Side-chain replacements in a nanobody against a DUF2218 domain-containing protein

The starting design was a 124-residue nanobody (VHH) that sat against a DUF2218 domain-containing protein mainly through CDR2 and CDR3. All structures and binding changes here were computed by a predictive model, not measured.

Target: MSIIEQVASQKQADFIADLQVSGFNPSKMINRLCKHFSHKINAVWNENQGFIEFEMGFCQLDAQGELLVFQCGAKTESELTEITDCMDSHFIRFAKQADESVRPLLMWRVTHTKEGNQND

Starting nanobody: QVQLVESGGGLVQAGDSLTLSCAASGRTFSDLHMGWFRQHPGKEREFVASIVRFISATYYADSVKGRFTISRDDVKNMVYLQMNSLKPEDTAVYYCAAATTSRNLDNPNYYDYWGQGTQVTVSS

Predicted structure:
């Protein structure tokens, strides 16, 4: 079990946001994002995985072939939005630094994680 | 430049506990991620545990999780490895290491500074 898998398995969230992005080198983007955040908060990563611990939640990154997969989690939807806004702005900035012609459109999918809480 | 000196190794019996210490000097210790690695005879160094700077998040190899605890003291510039429930397969030379990045903290190639190692021998 990698360090990233170890820390990810210990985290819980009531709200999850998922994103998959193509057209960018996943390993290089994981490194750029995680290195940036590691200066101030806990971030650990390798070539294929990353985990960023925000005070209000987390963001997990995975390289799946040519896809970069994000999963953010928080206890409330508003805290989750703060995290996804942060990841969104940093991803766009770093993507443009690598290729100024890119115009990424990031469409987060938000879900409520209550498996034991049926609607009703 | 960082210098690391391990101590606390020795001969113990299976089931015993042992604490390894690592003294660090040279640059600001609180800016370093720290790790313990071990090397069995004829094998490559393998990851044991790591601890991230500032927030002190810890990570462990599966073979030692629940038995070993890494800790740090940023005032004394010390890193510790508490080893409980020792087994003969824990017999190895244990190395303290330091990294300036939290990238690949389970990979010895990503650690910049190394101690000389201390022998731990666990008899059955």
């Amino acid at each position: 079990m990698s360090i990233i898998e170890q820390v990810a398995s210990q985290k819980q969230a009531d709200f999850i946001a998922d994103l998959q992005v193509s057209g960018f080198n996943p390993s290089k983007m994981i490194n750029r994002l995680c290195k940036h955040f590691s200066h101030k908060i806990n971030a650990v990563w390798n070539e294929n995985q990353g985990f960023i611990e925000f005070e209000m939640g987390f963001c997990q990154l995975d390289a799946q072939g040519e896809l970069l997969v994000f999963q953010c989690g928080a206890k409330t939807e508003s805290e989750l939005t703060e995290i996804t806004d942060c990841m969104d702005s940093h991803f766009i900035r770093f993507a443009k630094q690598a290729d100024e012609s890119v115009r990424p459109l990031l469409m987060w999918r938000v879900t409520h994680t209550k498996e034991g809480n049926q609607n009703d | 430049q960082v210098q690391l000196v391990e101590s606390g190794g020795g001969l113990v019996q299976a089931g015993d506990s042992l604490t390894l210490s690592c003294a660090a000097s040279g640059r600001t210790f609180s800016d370093l991620h720290m790790g313990w690695f071990r090397q069995h005879p004829g094998k490559e160094r393998e990851f044991v545990a790591s601890i991230v700077r500032f927030i002190s998040a810890t990570y462990y190899a599966d073979s030692v999780k629940g038995r070993f605890t890494i800790s740090r003291d940023d005032v004394k510039n010390m890193v510790y490895l508490q080893m409980n429930s020792l087994k003969p397969e824990d017999t190895a030379v244990y190395y303290c290491a330091a990294a300036t990045t939290s990238r690949n903290l389970d990979n010895p190639n990503y650690y910049d500074y190394w101690g000389q190692g201390t022998q731990v021998t666990v008899s059955s």

Numbering runs sequentially along each chain rather than by an antibody scheme, and residues are the nanobody's unless marked as the target's.

In CDR2, Arg53 hydrogen-bonded to the backbone of target Ser38, and Ile55 rested on target Asn42. Tyr59 bonded to that asparagine and covered a hydrophobic patch of target Ile3, Val7 and Val44. In CDR3, Ser102 and Asn104 bonded to the backbone of a target strand at Ala43 and Trp45. Arg103 lay on that tryptophan, hydrogen-bonded to target Asn31 and formed a salt bridge with target Glu47.

Round 1. The Tyr59→Glu + Leu105→Ile form was predicted to perform far worse than the starting design, which remained the baseline. Tyr59 had covered the hydrophobic patch, while Leu105 only grazed it. The variant could not be placed reliably, but swapping an aromatic ring for a carboxylate on a nonpolar surface was a plausible cause.

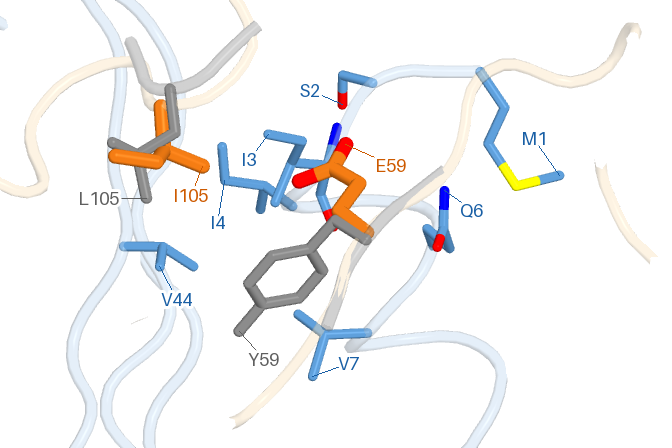
Tyr59→Glu + Leu105→Ile overlaid on the earlier pose near target Ile3, Val7 and Val44, with old side chains gray, new ones orange and target residues blue. Throughout, dashed lines are the polar contacts of just the one model drawn; only those that persist from model to model count as bonds in the text.

Round 2. Ile55→Tyr + Thr58→Asn + Leu105→Phe greatly weakened predicted binding. Of the original three, only Ile55 had made a firm contact, with target Asn42. No trustworthy pose emerged, so crowding by the two new rings is only a guess.

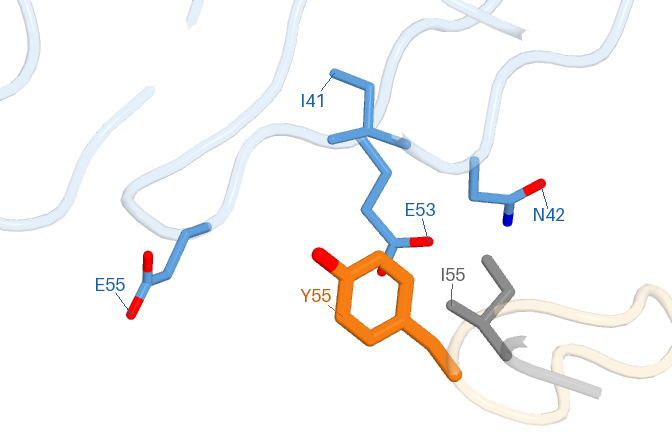
Ile55→Tyr beside target Ile41, Asn42 and Glu53.

Round 3. Ile55→Ser + Arg103→Thr made a much looser binder in the prediction, with no dependable pose. Threonine is short and neutral, so it probably could not match arginine's reach across target Trp45 to Glu47. Serine also offered target Asn42 less packing surface than isoleucine.

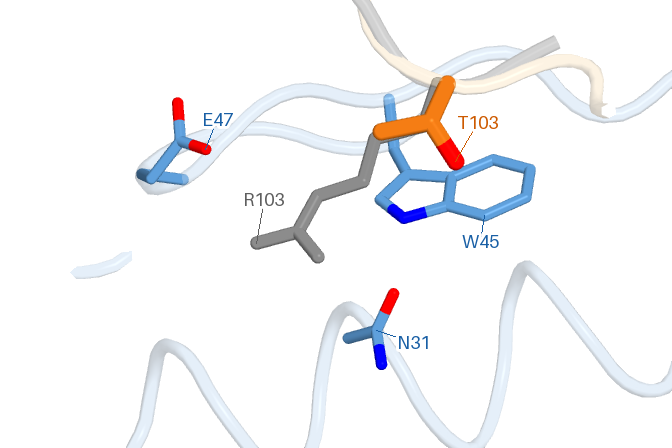
Arg103→Thr overlaid on the earlier pose near target Asn31, Trp45 and Glu47.

Round 4. Next came Arg53→Lys + Ile55→Val + Tyr59→Pro, and the result was predicted to bind more tightly, becoming the new baseline. Lys53 lost the bond to target Ser38, Val55 made no lasting contact, and Pro59 kept only the packing against target Ile3 and Val7. Asp62 also released target Met1. However, the unchanged Phe54 settled onto target Lys40, Ile41 and Asn42. A reseated CDR2 may have outweighed the losses, though no single replacement can take the credit.

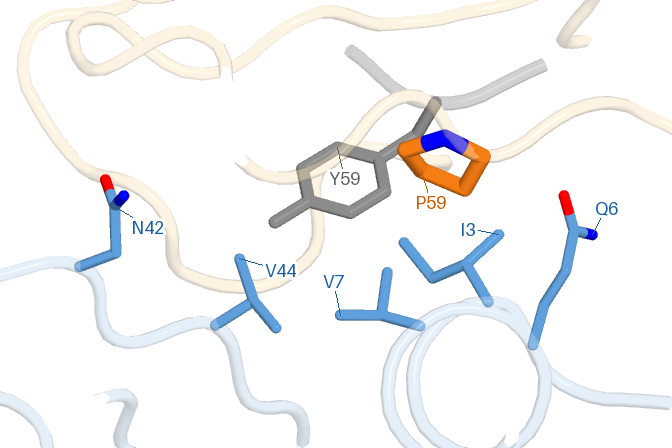
Tyr59→Pro with target Ile3, Val7, Asn42 and Val44.

Round 5. The Ser56→Tyr + Ala57→Phe + Asp106→Ile form was modelled as far worse than the new baseline. Ser56 had hydrogen-bonded to target Asn42 and Glu53, Ala57 had touched target Val7, and Asp106 had rested on target Ile3. No convincing complex was found, perhaps because two adjacent aromatics could not fit where small residues had been.

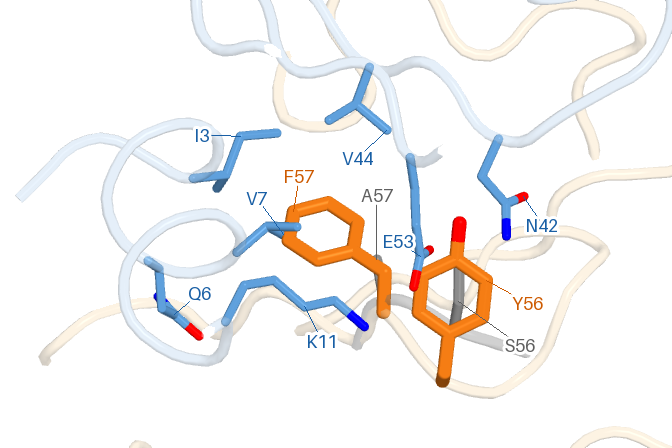
Ser56→Tyr + Ala57→Phe overlaid on the earlier pose near target Val7, Asn42 and Glu53.

Round 6. Arg103→Trp + Leu105→Val sharply weakened computed binding. Trp103 lay against target Trp45 and Asn46 but gave up arginine's links to target Asn31 and Glu47, while Val105 stayed peripheral. Asn104 also lost target Glu47, and Phe54 lost target Lys40. Aromatic packing apparently did not repay the missing polar contacts.

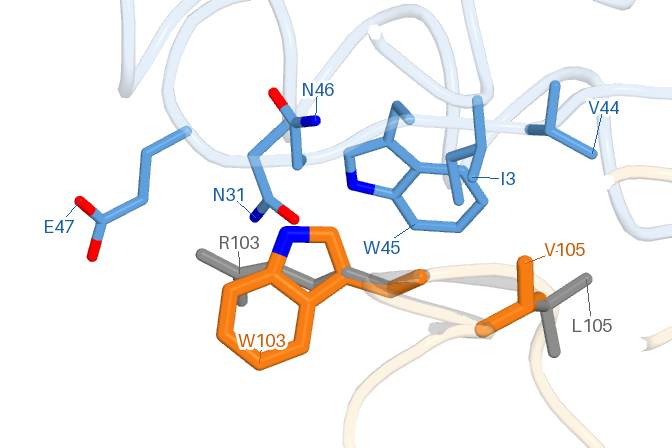
Arg103→Trp + Leu105→Val with target Ile3, Trp45, Asn46 and Glu47.

Round 7. Ala57→Thr + Thr101→Glu made a tighter predicted binder, and both were carried into the baseline. Thr57 kept alanine's contact with target Val7 and added a hydrogen bond to target Asn42, a good use of a side chain with both a methyl and a hydroxyl. Thr101 had only brushed target Trp45, whereas Glu101 formed a salt bridge with target Lys35. Either gain could have mattered. Asp62 also regained target Met1, although Pro59 lost target Val7 and Arg103 lost target Asn31.

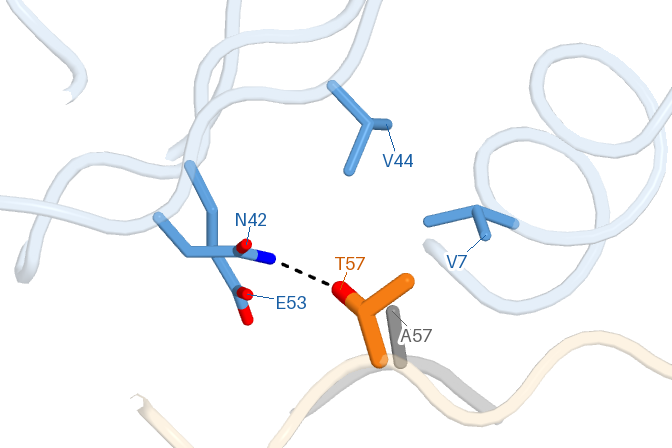
Ala57→Thr with target Val7 and Asn42.

Round 8. With Phe29→Leu + Arg103→Gln + Asn107→Arg, the resulting nanobody was expected to bind far more loosely than the baseline. Gln103 stayed on target Trp45, and the salt bridge to target Glu47 passed to Arg107. Position 29 had no consistent target contact before or after. Despite small gains elsewhere in CDR2, Phe54 slipped off target Lys40 and Ile41.

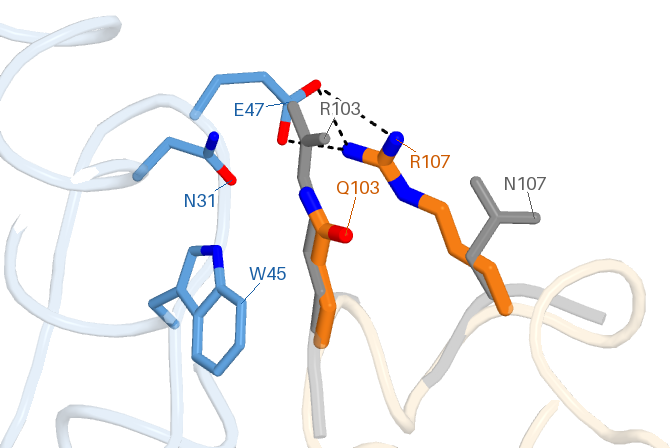
Arg103→Gln + Asn107→Arg with target Asn31, Trp45 and Glu47.

Round 9. The Arg103→Gln + Asn107→Arg form performed worse than the baseline in the model. Arg107 again took over target Glu47, and Ser102 lost a backbone hydrogen bond to target Trp45, suggesting that the relocated bridge was no equal substitute. The drop was smaller than in round 8, so Phe29→Leu had seemingly done further harm, possibly through loop support.

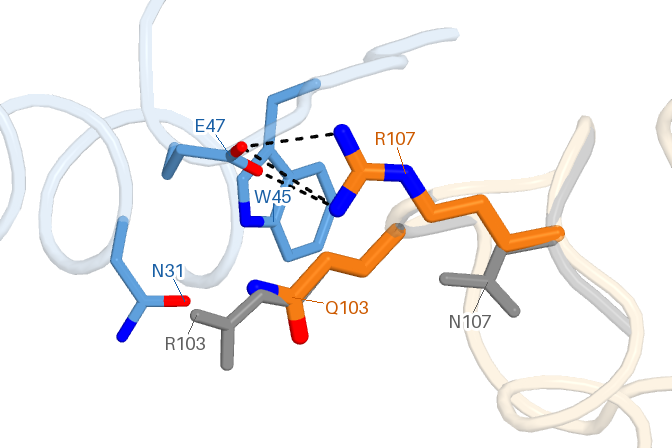
Arg103→Gln + Asn107→Arg beside target Trp45 and Glu47.

Round 10. Phe54→Tyr + Asn107→Arg weakened predicted binding. Tyr54 made a backbone hydrogen bond to target Asn42 but lacked phenylalanine's packing. Arg107 paired with target Glu47 while Arg103 let go, so the two arginines appeared to compete for one carboxylate.

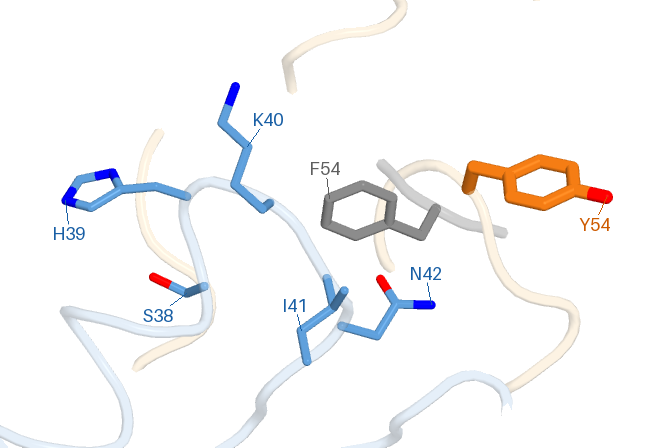
Phe54→Tyr with target Lys40, Ile41 and Asn42.

Round 11. Ser30→Arg + Phe54→Tyr + Arg103→Gln made the nanobody a looser binder in the model. Arg30, like serine, found no regular partner, and Tyr54 only skimmed target Ile41 and Asn42. Gln103 kept target Trp45 and bonded to target Asn31 but had no charge for the salt bridge. Poorer packing and the lost ion pair may both have contributed.

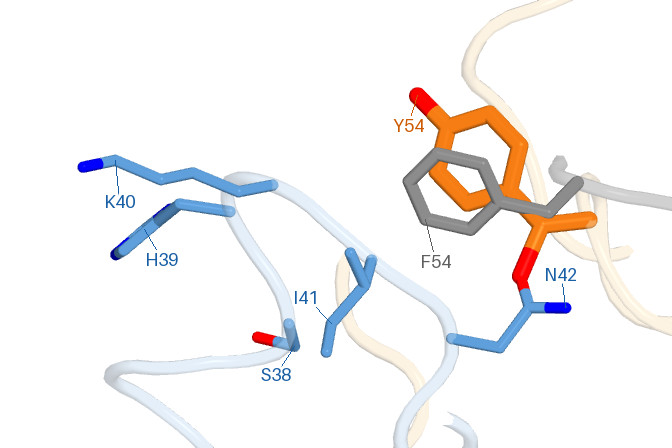
Phe54→Tyr alongside target Ser38 through Asn42.

Round 12. The replacements were Phe54→Val + Pro59→Phe + Ser102→Arg, and predicted binding was far looser, with no reliable placement. Ser102 had fitted closely against target Ala43, Val44 and Trp45, where arginine probably lacked room. Shrinking Phe54 and enlarging Pro59 could have disturbed CDR2 as well.

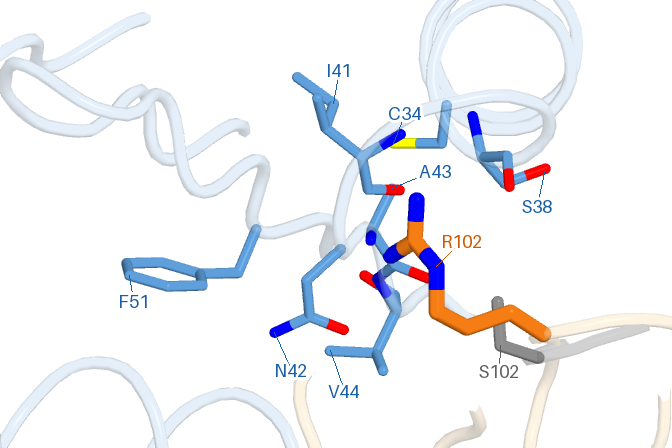
Ser102→Arg overlaid on the earlier pose near target Ser38, Ala43 and Val44.

Round 13. The Ser102→Asn + Arg103→Lys + Leu105→Ile form was computed to perform worse than the baseline. Lys103 preserved arginine's contacts, and packing increased, notably from Ile105 onto target Ile3 and Val44. However, Asn102 lacked serine's backbone bond to target Trp45 and its contact with target Val44, and Asp62 lost target Met1. Those hydrogen bonds may have been worth more than the added packing.

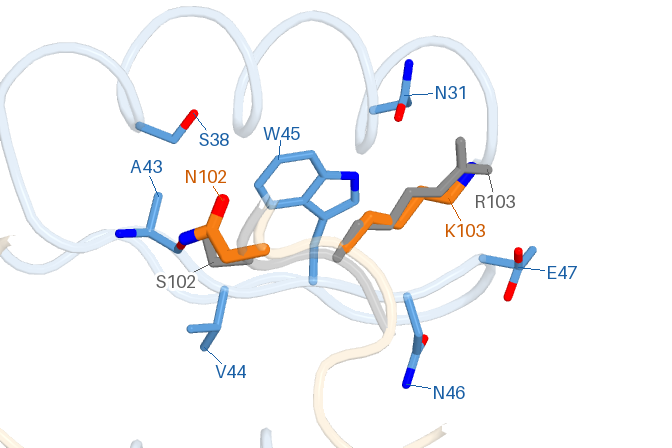
Ser102→Asn + Arg103→Lys with target Ala43 through Glu47.

Round 14. Val52→Thr + Ser56→Asn + Pro59→Leu greatly weakened modelled binding. Thr52 gained a hydrogen bond to target Asn42, and Leu59 reached target Val7 as well as Ile3. Asn56, though, lost serine's bonds to target Asn42 and Glu53. That was the visible cost, and removing proline's backbone restraint may have added another.

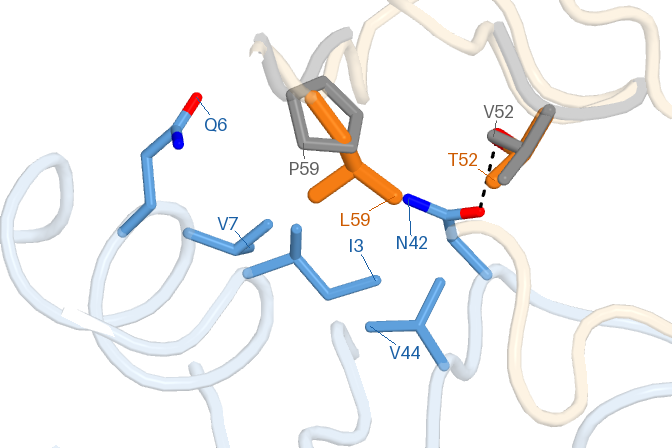
Pro59→Leu + Val52→Thr with target Ile3, Val7 and Asn42.

Round 15. Phe54→Tyr + Thr57→Asn + Arg103→Tyr was predicted to make a looser binder. Each position kept some packing but lost a partner: target Lys40 for Tyr54, the hydrogen bond to target Asn42 for Asn57, and the salt bridge to target Glu47 for Tyr103. Their separate costs could not be told apart.

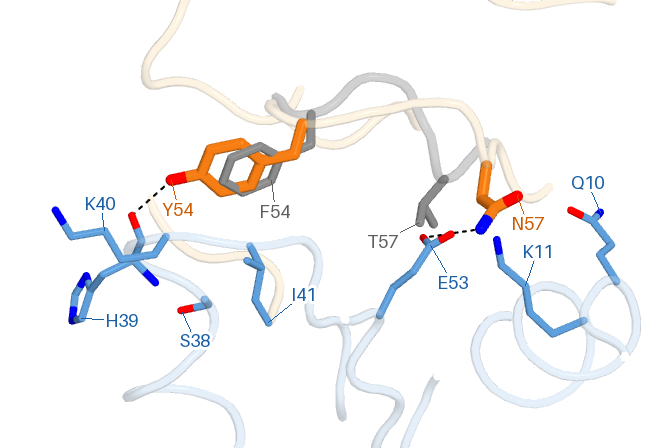
Phe54→Tyr + Thr57→Asn with target Lys11, Lys40, Ile41 and Glu53.

Round 16. For Phe54→Ile + Ser56→Arg + Asp106→Ser, the computed result was a much looser binder. Ile54 scarcely reached target Asn42, while Ser106 still rested on target Ile3. Arg56 exchanged serine's hydrogen bonds for a salt bridge with target Glu53 but came close to target Lys11. Repulsion there, together with the missing ring, probably outweighed the new bridge.

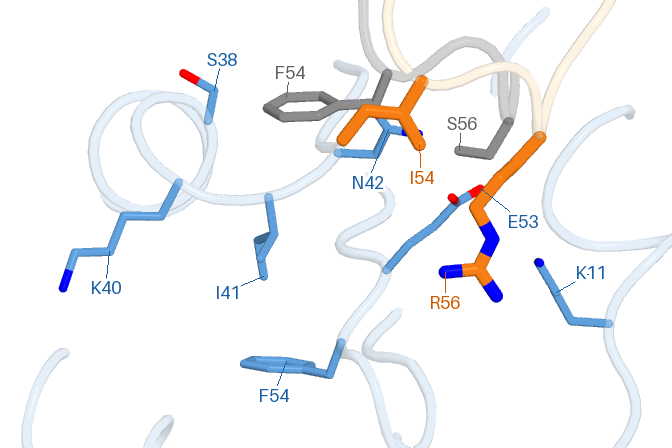
Phe54→Ile + Ser56→Arg with target Lys11, Asn42 and Glu53.

Round 17. The Phe54→Tyr + Thr57→Arg + Asn104→Ile form was predicted to fare far worse than the baseline. Thr57 had fitted against target Val7 and Asn42, and Asn104 against target Trp45 and Asn46. Arginine may have been too large for its site, but the pose was too uncertain to tell.

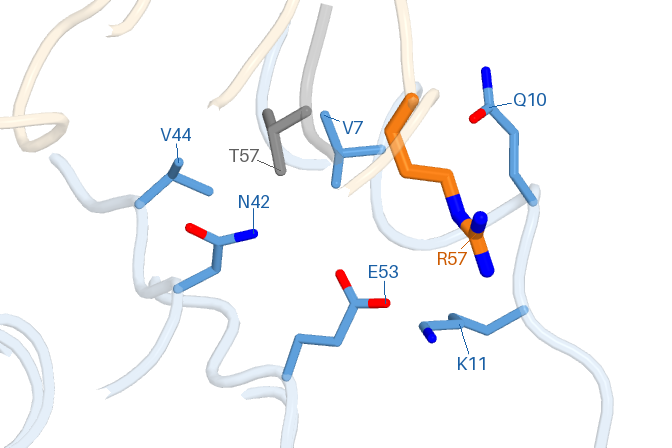
Thr57→Arg with target Val7, Lys11, Asn42 and Glu53.

Round 18. Phe54→Gly + Glu101→Tyr + Ser102→Thr severely weakened expected binding. Thr102 kept all of serine's contacts, which pointed toward the other two replacements. Gly54 offered only a backbone bond to target Asn42, and Tyr101 traded the salt bridge for packing against target Lys35 and His39.

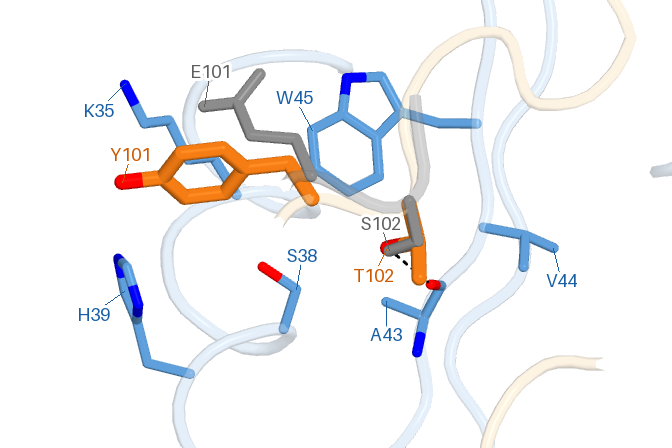
Ser102→Thr + Glu101→Tyr with target Lys35, His39, Ala43 and Trp45.

The best design overall came from round 7 and was predicted to bind far better than the start. It carried Arg53→Lys + Ile55→Val + Ala57→Thr + Tyr59→Pro + Thr101→Glu.

Final nanobody: QVQLVESGGGLVQAGDSLTLSCAASGRTFSDLHMGWFRQHPGKEREFVASIVKFVSTTPYADSVKGRFTISRDDVKNMVYLQMNSLKPEDTAVYYCAAATESRNLDNPNYYDYWGQGTQVTVSS

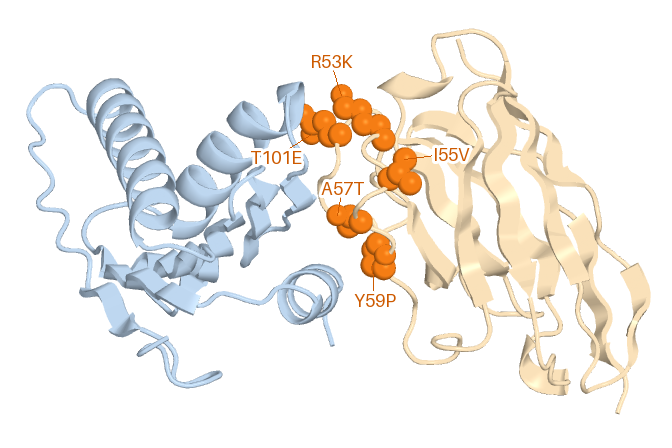
The whole final complex, with the target pale blue, the nanobody pale orange and side chains that differ from the start as orange spheres.

In CDR2, the predictions favored phenylalanine at 54 against target Lys40 to Asn42, small hydroxyl side chains at 56 and 57 bonding to target Asn42, and compact proline at 59 on target Ile3. In CDR3, they favored a small residue at 102 and backbone pairing from 102 and 104 to target Trp45. Two charges completed that arrangement: an acid at 101 for target Lys35, and a long basic side chain at 103 crossing target Trp45 to Glu47.

They disfavored designs that replaced Phe54, even with tyrosine, put bulky residues at 56, 57 or 102, removed either charge, or moved the target Glu47 bridge to position 107. Since the replacements always came in groups, these preferences are inferences, best supported at the repeatedly varied positions 54 and 103.